# Nanobody variants against a Sphingobacteriaceae helix-turn-helix protein

The target is a DNA-binding helix-turn-helix protein from Sphingobacteriaceae.

Target sequence: MSSVDLNYKVKINHKYSYPHKFNIPNLKYEIYFITWQVIMSQFRYVKHIRNDDIIKALGQRVRDLRSERKLTMEKLAELSGIDYRQLSYIELGQTDPGLSTLHAIAKGLDITLSFLMDSESLR

Starting nanobody, numbered sequentially along the chain: QVQLVESGGGLVQAGGTLKLSCAASGSISSFSRMAWYRQAPGKQRELVASIRSTDYTDYADSVKGRFTISKDNAENTLYLRMNSLKPEDTAVYYCKATWLGISTRDDYWGQGTQVTVSS

In silico complex, binder last:
């Protein structure tokens, strides 16, 4: 049996599975194909959450803190241990950085991650 | 909690060299910054040199070119090599380590080691 529970990958990208077929041996291929298509369409509908306003506000926050410390982007990238282009894209609001990257930037600025996020524009 | 213990201080003539060590009771690779400070009698404690987890170093103007900060993550030890020592370098030298978490900043200090530079 199987841990093939119903939607054994339900947790996934919102897709389907469930083999419900207990008594359809004969046809079977068409039914499984349709079920598979339904399952795959749910998996294909992946919610990608992106908010450009917060991404831009975060970038501006990083730029403001860096400018306050009179650091160039090159210097902050060096202090943070990240790629200069990655930092540039973040400050310009062109990329949504991951938490580890934000923490590295905070360390480069000599602040906590909590302090980096504590801005009116990020609420 | 991390303990820091400095060693390597002593009396040396001007122009001489000393190497200070700061042994940490835990891993130093997790600190965002480690530094040496010094305090001469009657003066405020001042930053001498610092090193980041990224190996970026910074120095006070009065010691640039003469002092070198370094660290050894495998030995959990911070170093300060002091060349061309001057009487003005006479002070108690302290090791500092800073840990930056998500919301908390922890600073740890050693007890200090005396450096005396005689004319």
């Amino acid at each position: 049996m199987s841990s093939v529970d119903l939607n054994y990958k339900v947790k996934i990208n919102h897709k389907y599975s469930y083999p419900h077929k207990f008594n359809i041996p004969n046809l079977k291929y068409e039914i499984y194909f349709i079920t598979w298509q339904v399952i795959m369409s749910q998996f294909r509908y992946v919610k990608h959450i992106r908010n450009d306003d917060i991404i831009k506000a975060l970038g501006q926050r990083v730029r403001d803190l860096r400018s306050e410390r009179k650091l160039t982007m090159e210097k902050l990238a060096e202090l943070s241990g990240i790629d200069y282009r990655q930092l540039s894209y973040i400050e310009l609001g062109q990329t949504d950085p991951g938490l580890s990257t934000l923490h590295a930037i905070a360390k480069g600025l000599d602040i906590t991650l909590s302090f980096l996020m504590d801005s009116e524009s990020l609420r | 909690q991390v303990q820091l213990v400095e060693s390597g201080g002593g009396l040396v003539q001007a122009g001489g060299t000393l190497k200070l060590s700061c042994a940490a009771s835990g891993s130093i690779s997790s600190f965002s910054r480690m530094a040496w400070y010094r305090q001469a009698p009657g003066k405020q404690r001042e930053l001498v040199a610092s090193i980041r987890s990224t190996d970026y170093t910074d120095y006070a103007d009065s010691v640039k070119g003469r002092f070198t900060i370094s660290k050894d993550n495998a030995e959990n030890t911070l170093y300060l090599r002091m060349n061309s020592l001057k009487p003005e370098d006479t002070a108690v030298y302290y090791c500092k380590a800073t840990w930056l978490g998500i919301s908390t900043r922890d600073d740890y200090w050693g007890q200090g080691t005396q450096v005396t530079v005689s004319s």

Every structure and effect described here is a computed prediction, and none rests on a binding measurement.

## CDR3 near the target's His103

In the starting binder, our first baseline, Gly101 hydrogen-bonds through its backbone to the target's His103, and Ser103 grazes the target's Thr112 and Ser114. With Gly101Thr and Ser103Tyr together, is predicted binding increased, decreased or unchanged?

Decreased, and the baseline stays. The variant cannot be placed reliably on the target. Both substitutions add bulk and one removes a flexible glycine, so either could disturb the loop.

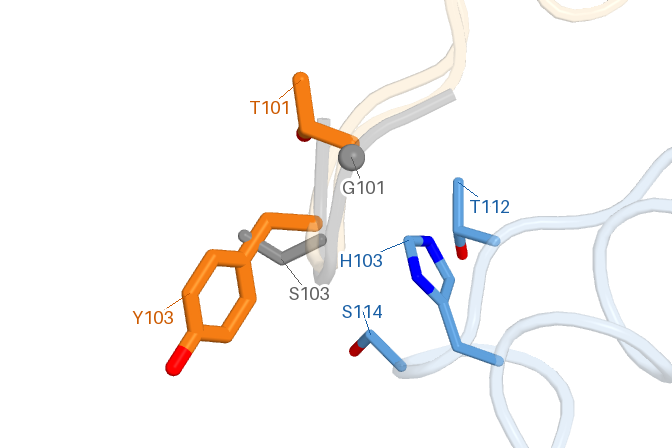
Gly101Thr and Ser103Tyr near the target's His103, Thr112 and Ser114, with old side chains gray, new ones orange and target residues blue. Dashes in these pictures mark polar contacts in a single prediction; a bond that most other predictions lack is treated as absent in the text.

## CDR2 beside the target's Glu78 and Leu79

The binder's Tyr56 rests against the target's Lys75 and Leu79. Does Tyr56Ala help, hurt or make no difference in the prediction?

It helps, and Ala56 enters the baseline. Alanine keeps the contact with Leu79 and meets Glu78 in place of Lys75. A methyl group may let CDR2 sit against this helix more comfortably than a large ring does.

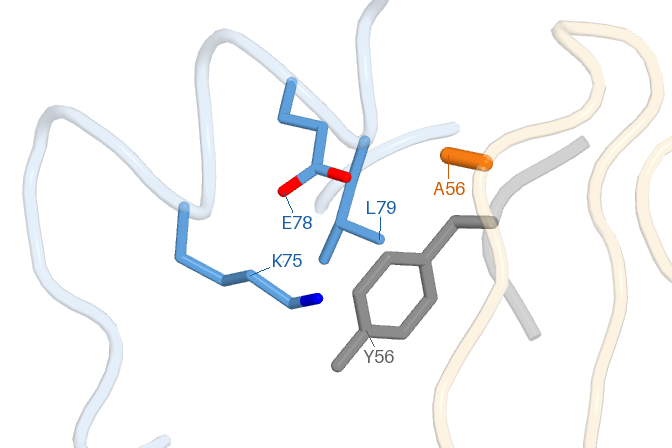
Tyr56Ala beside the target's Lys75, Glu78 and Leu79.

Next to that alanine and its contacts with Glu78 and Leu79, the binder's Thr54 only skims target residues Glu78 to Gly81. How would binding shift if the binder took on Thr54Ser and Ala56Gly?

It would likely weaken sharply, so neither is kept. No dependable bound arrangement emerges. Each substitution removes a methyl group, but this pair alone cannot show which loss matters.

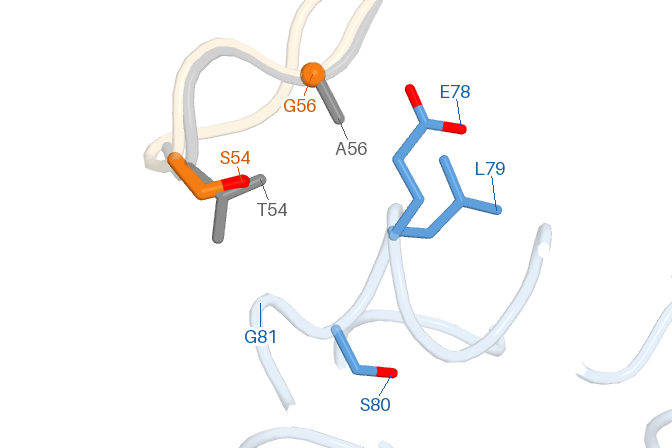
Thr54Ser and Ala56Gly laid onto the baseline's pose, beside the target's Glu78, Leu79, Ser80 and Gly81.

Now take Ala56Gly alone, removing the methyl that meets the target's Glu78 and Leu79. Does predicted binding rise, fall or hold?

It falls, and alanine stays. Glycine hardly reaches either residue and probably loosens the loop. The loss is smaller than for the pair, suggesting that Ser54 adds a cost of its own alongside Gly56.

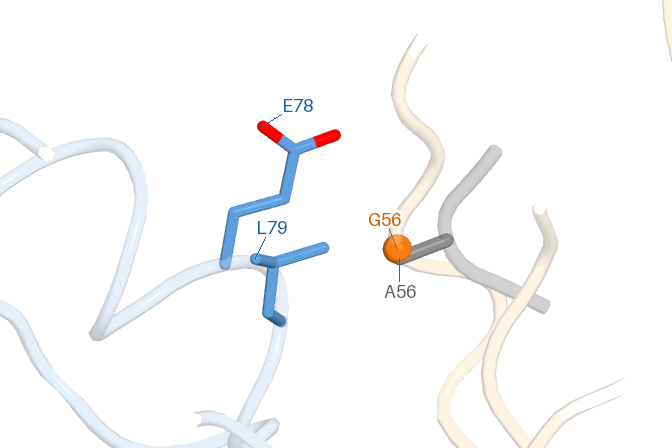
Ala56Gly beside the target's Glu78 and Leu79.

## The surface around the target's Lys107 and Asp110

In CDR3, the binder's Leu100 nestles against the target's Lys107, Asp110 and Ile111. Would you expect Leu100Tyr to be helpful, harmful or neutral?

It is predicted to be very harmful, and leucine stays. The variant has no convincing position on the target. A long, rigid ring may not fit the space that leucine fills.

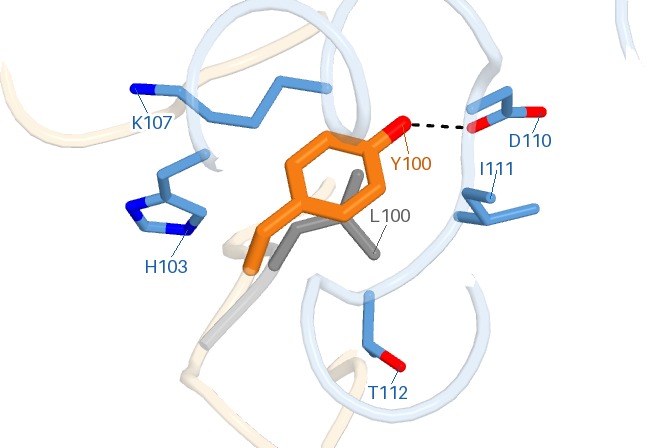
Leu100Tyr with the target's His103, Lys107, Asp110, Ile111 and Thr112.

In CDR1, the binder's Arg33 forms a salt bridge with the target's Asp110. What would Arg33Leu do to binding?

It would probably not shift it, and the baseline keeps arginine. Leucine only brushes Asp110, while elsewhere the binder's Asp58 gains a salt bridge with the target's Lys75. Either the Arg33 bridge contributes little or the new one offsets its loss.

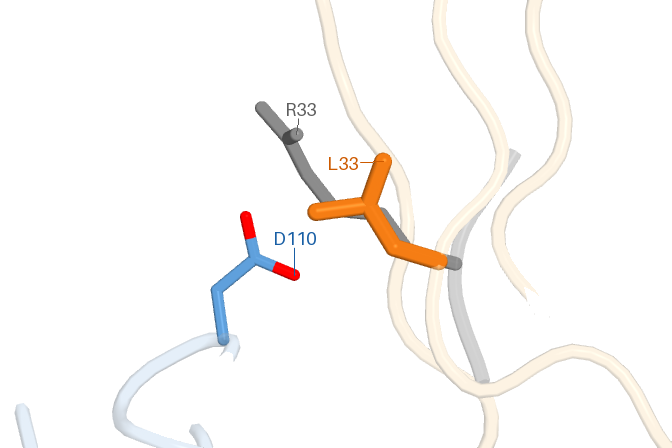
Arg33Leu beside the target's Asp110.

Leu100Val shortens the binder side chain that lies against the target's Lys107, Asp110 and Ile111. Is predicted binding increased, decreased or unchanged?

Greatly decreased, so Leu100 remains. Where the variant would sit is uncertain. Valine is still hydrophobic, but it branches close to the backbone and may lack the reach to fill this site.

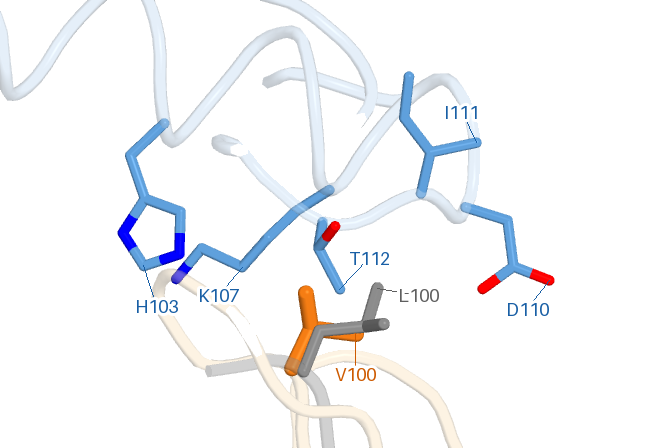
Leu100Val with the target's His103, Lys107, Asp110, Ile111 and Thr112.

Arg33Tyr puts an aromatic ring in place of the binder's salt bridge to the target's Asp110. Does it help, hurt or leave the prediction alone?

It hurts, and is not kept. No reliable complex is found. Since leucine is tolerated here, the lost charge is unlikely to be the whole reason, and the ring may be awkward to accommodate.

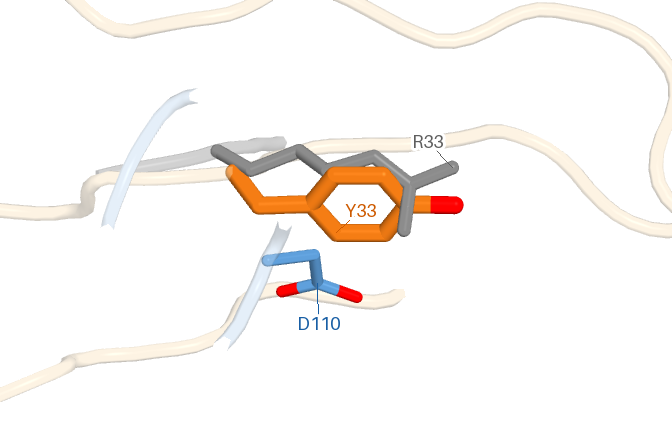
Arg33Tyr beside the target's Asp110.

## CDR2 between the target's Leu79 and Gly108

The binder's Arg52 leans on the target's Leu79 and hydrogen-bonds to the backbone of Lys107 and Gly108. How would binding respond to Arg52Phe?

It would probably strengthen a great deal, and Phe52 joins Ala56 in the baseline. The hydrogen bonds go, but the ring lies against Leu79 and Gly108, and the binder's Asp58 now touches the target's Lys75. A leucine and a glycine offer a largely nonpolar surface, which plausibly suits a flat ring better than a charged group that is costly to strip of water.

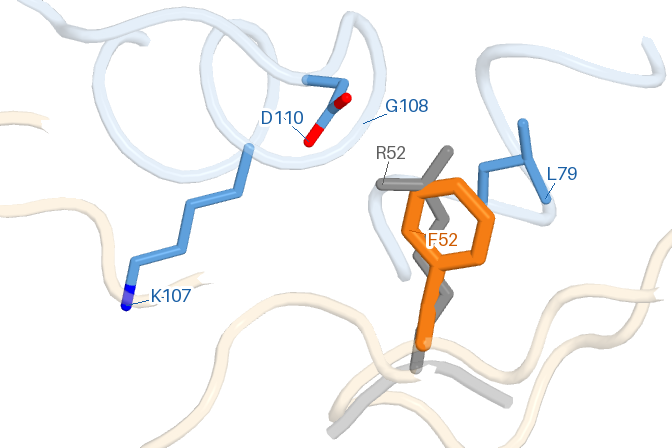
Arg52Phe with the target's Leu79, Lys107, Gly108 and Asp110.

In this baseline, the binder's Thr54 hydrogen-bonds to the backbone of the target's Leu79 and touches Gly81, while Thr98 in CDR3 grazes Asp110. Do Thr54Ile and Thr98Tyr together raise predicted binding, lower it or leave it level?

They lower it steeply, and both threonines stay. The binder no longer settles into a clear position. Isoleucine has no hydroxyl for the bond to Leu79, though crowding by Tyr98 could be just as responsible.

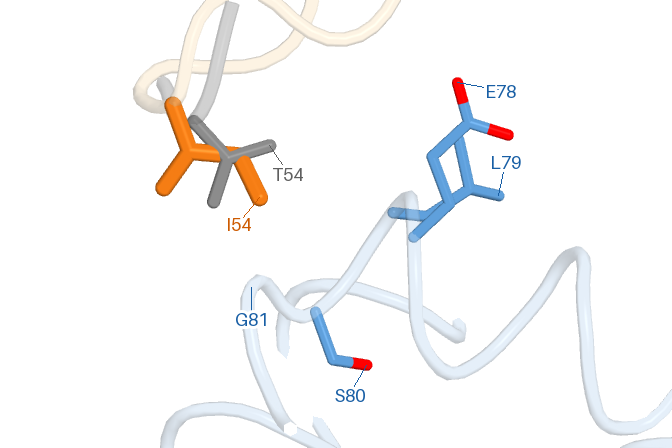
Thr54Ile laid onto the baseline's pose, near the target's Glu78, Leu79, Ser80 and Gly81.

## CDR1 and CDR3 along the target's Lys107 to Ser114

The binder's Ser32 sits against the target's Lys107. Is Ser32Arg predicted to help, hurt or do neither?

It hurts badly, and serine stays. The model gives no trustworthy placement. A long, positive side chain beside a lysine could bring both crowding and repulsion.

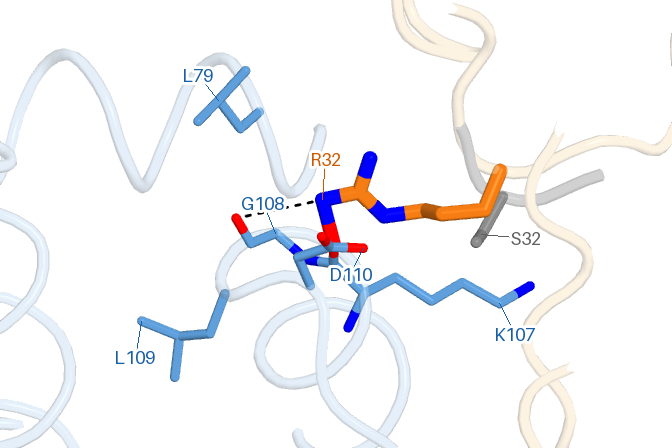
Ser32Arg with the target's Leu79, Lys107, Gly108, Leu109 and Asp110.

The binder's Arg105 holds the target's Asp110 through a salt bridge and a hydrogen bond to its backbone, while the binder's Ser103 skims Thr112 and Ser114. How would binding shift with Ser103Phe and Arg105Asn?

It would likely weaken greatly, so the baseline stands. Phe103 makes contact with Ser114, and the binder's Ile102 gains a backbone hydrogen bond to that residue, but Asn105 loses Asp110 and only brushes Thr112. Losing the hold on Asp110 is a plausible cause, although the two substitutions are not separated.

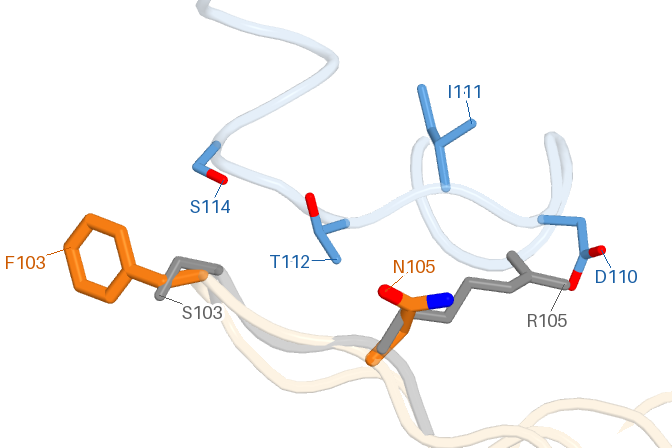
Ser103Phe and Arg105Asn with the target's Asp110, Ile111, Thr112 and Ser114.

The binder's Leu100 now touches the target's Thr112 as well as Lys107, Asp110 and Ile111. Is predicted binding increased, decreased or unchanged by Leu100Asn?

Sharply decreased, and leucine is retained. The bound arrangement becomes uncertain. Asparagine branches much as leucine does but is polar, which suggests that the site needs a nonpolar side chain.

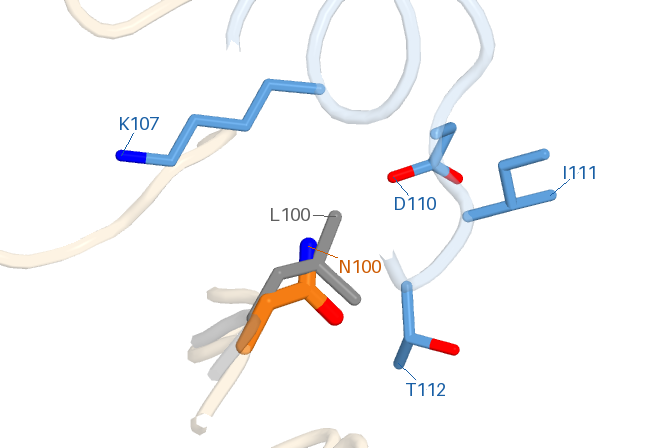
Leu100Asn laid onto the baseline's pose, with the target's Lys107, Asp110, Ile111 and Thr112.

Leu100Ile offers those same target residues an isomer of leucine. Would you expect it to help, hurt or be neutral?

It hurts in the prediction, though less than tyrosine, valine or asparagine, and is not kept. Isoleucine preserves the contacts with Lys107, Asp110, Ile111 and Thr112, and the binder's Ile102 adds one with the target's His103. The contacts do not explain the loss; branching nearer the backbone may fit less well.

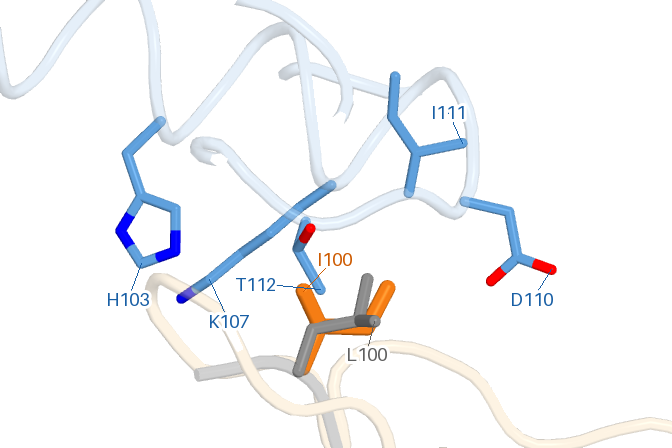
Leu100Ile with the target's His103, Lys107, Asp110, Ile111 and Thr112.

The binder's Ile102 forms backbone-to-backbone hydrogen bonds with the target's Leu113 and Ser114, and its side chain rests on Leu113. Which way would Ile102Arg move binding?

It would likely weaken it severely, so isoleucine stays. No credible docked structure results. Arginine has the same backbone groups, so the trouble probably lies in putting a long, charged side chain against a leucine.

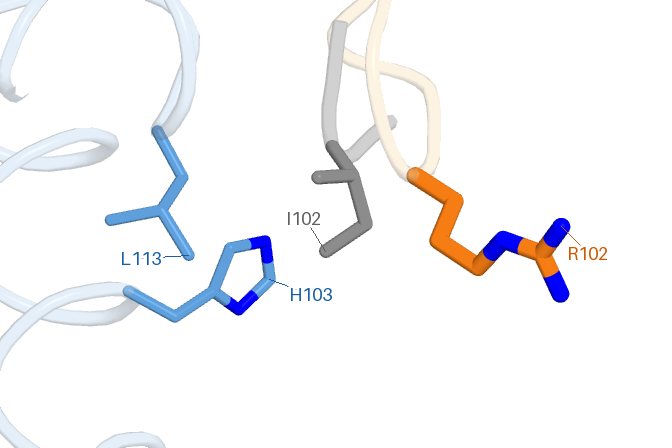
Ile102Arg with the target's His103 and Leu113.

## CDR2 along the target's Lys75 to Gly81

Ala56Leu enlarges the binder side chain that meets the target's Glu78 and Leu79. Does predicted binding go up, go down or stay level?

It goes far down, and Ala56 remains. The variant finds no well-defined seat. With alanine also ahead of tyrosine and glycine in earlier comparisons, this position seems to want a small side chain that still reaches the helix.

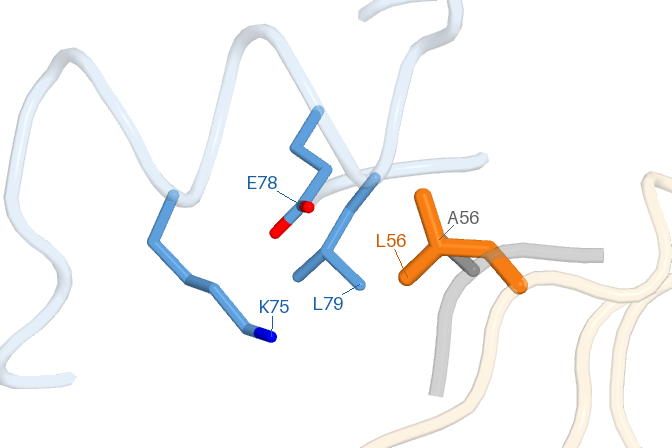
Ala56Leu beside the target's Lys75, Glu78 and Leu79.

The binder's Thr54 bonds to the backbone of the target's Leu79 and touches Gly81, while Arg105 in CDR3 grips Asp110. Are Thr54Lys and Arg105Trp together predicted to be helpful, harmful or neutral?

Very harmful, and neither is carried forward. The complex cannot be modelled with any assurance. The pair replaces polar anchors in two loops with bulkier side chains, and either change could account for the result.

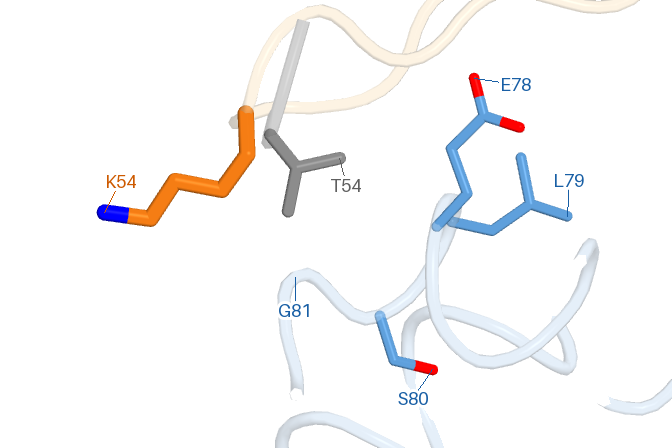
Thr54Lys laid onto the baseline's pose, near the target's Glu78, Leu79, Ser80 and Gly81.

The binder's Ser53 has no lasting contact with the target, while its neighbor Thr54 engages Leu79 and Gly81. How would binding shift if the binder took on Ser53Phe and Thr54Ser?

It would probably strengthen, and both enter the baseline. Phe53 lies against the target's Ser80, Ala104 and Lys107, and Ser54 hydrogen-bonds to the backbone of both Glu78 and Leu79. Elsewhere, the binder's Asp58 gains a salt bridge with Lys75, while the backbones of Leu100 and Ile102 gain hydrogen bonds to the target's His103 and Ser114, respectively.

The ring may fill unused space while serine keeps a hydroxyl near the helix end. Neither can take the credit alone, and the earlier loss with Ser54 alongside Gly56 suggests that serine's value depends on its neighbors.

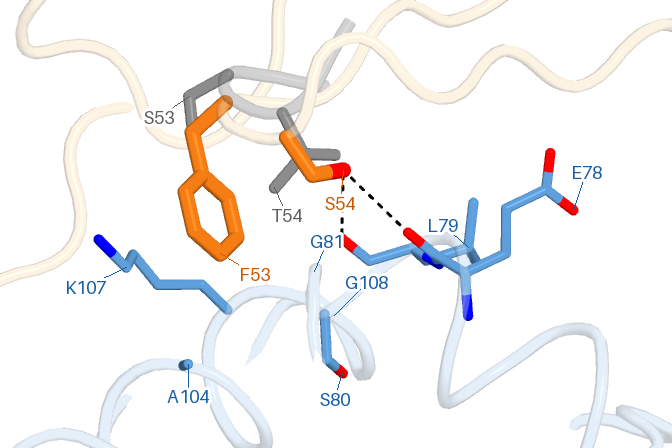
Ser53Phe and Thr54Ser with the target's Glu78, Leu79, Ser80, Gly81, Ala104, Lys107 and Gly108.

## What the predictions favor at this interface

The best design carries Arg52Phe, Ser53Phe, Thr54Ser and Tyr56Ala, all in CDR2. It is predicted to bind far better than the starting nanobody, with a confidently modelled interface.

Its sequence: QVQLVESGGGLVQAGGTLKLSCAASGSISSFSRMAWYRQAPGKQRELVASIFFSDATDYADSVKGRFTISKDNAENTLYLRMNSLKPEDTAVYYCKATWLGISTRDDYWGQGTQVTVSS

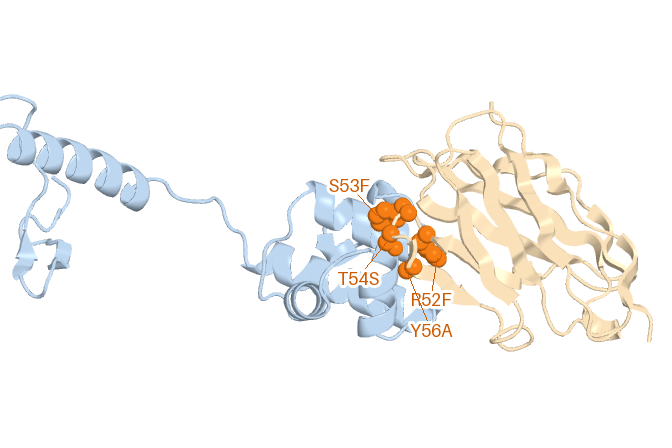
The whole final complex, with the target pale blue, the binder pale orange and the side chains that differ from the start as orange spheres.

In the binder's CDR2, the predictions favor phenylalanine at 52 against the target's Leu79 and Gly108, the clearest single gain. They also favor phenylalanine at 53, reaching Ser80, Ala104 and Lys107, paired with serine at 54, whose hydroxyl finds the target's backbone. Position 56 does best with alanine against Glu78 and Leu79. Beside it, the backbone of the binder's Thr57 and the acidic side chain of Asp58 engage the target's Lys75, though neither is varied.

In CDR3, the predictions favor keeping leucine at 100 against the target's Lys107, Asp110, Ile111 and Thr112, and isoleucine at 102, whose backbone pairs with Leu113 and Ser114. Arg105 appears worth keeping for its hold on Asp110, although it is only ever changed alongside another residue. In CDR1, the small Ser32 suits its place by Lys107, while position 33 accepts leucine about as well as arginine.

The predictions argue against arginine at binder positions 32 and 102, tyrosine at 33, glycine or bulky residues at 56, and every replacement tried for Leu100. On evidence from paired substitutions only, they also discourage larger residues at 54, 98, 101 and 103. Overall, they favor closely fitted nonpolar side chains, supported by hydrogen bonds to the target's exposed backbone.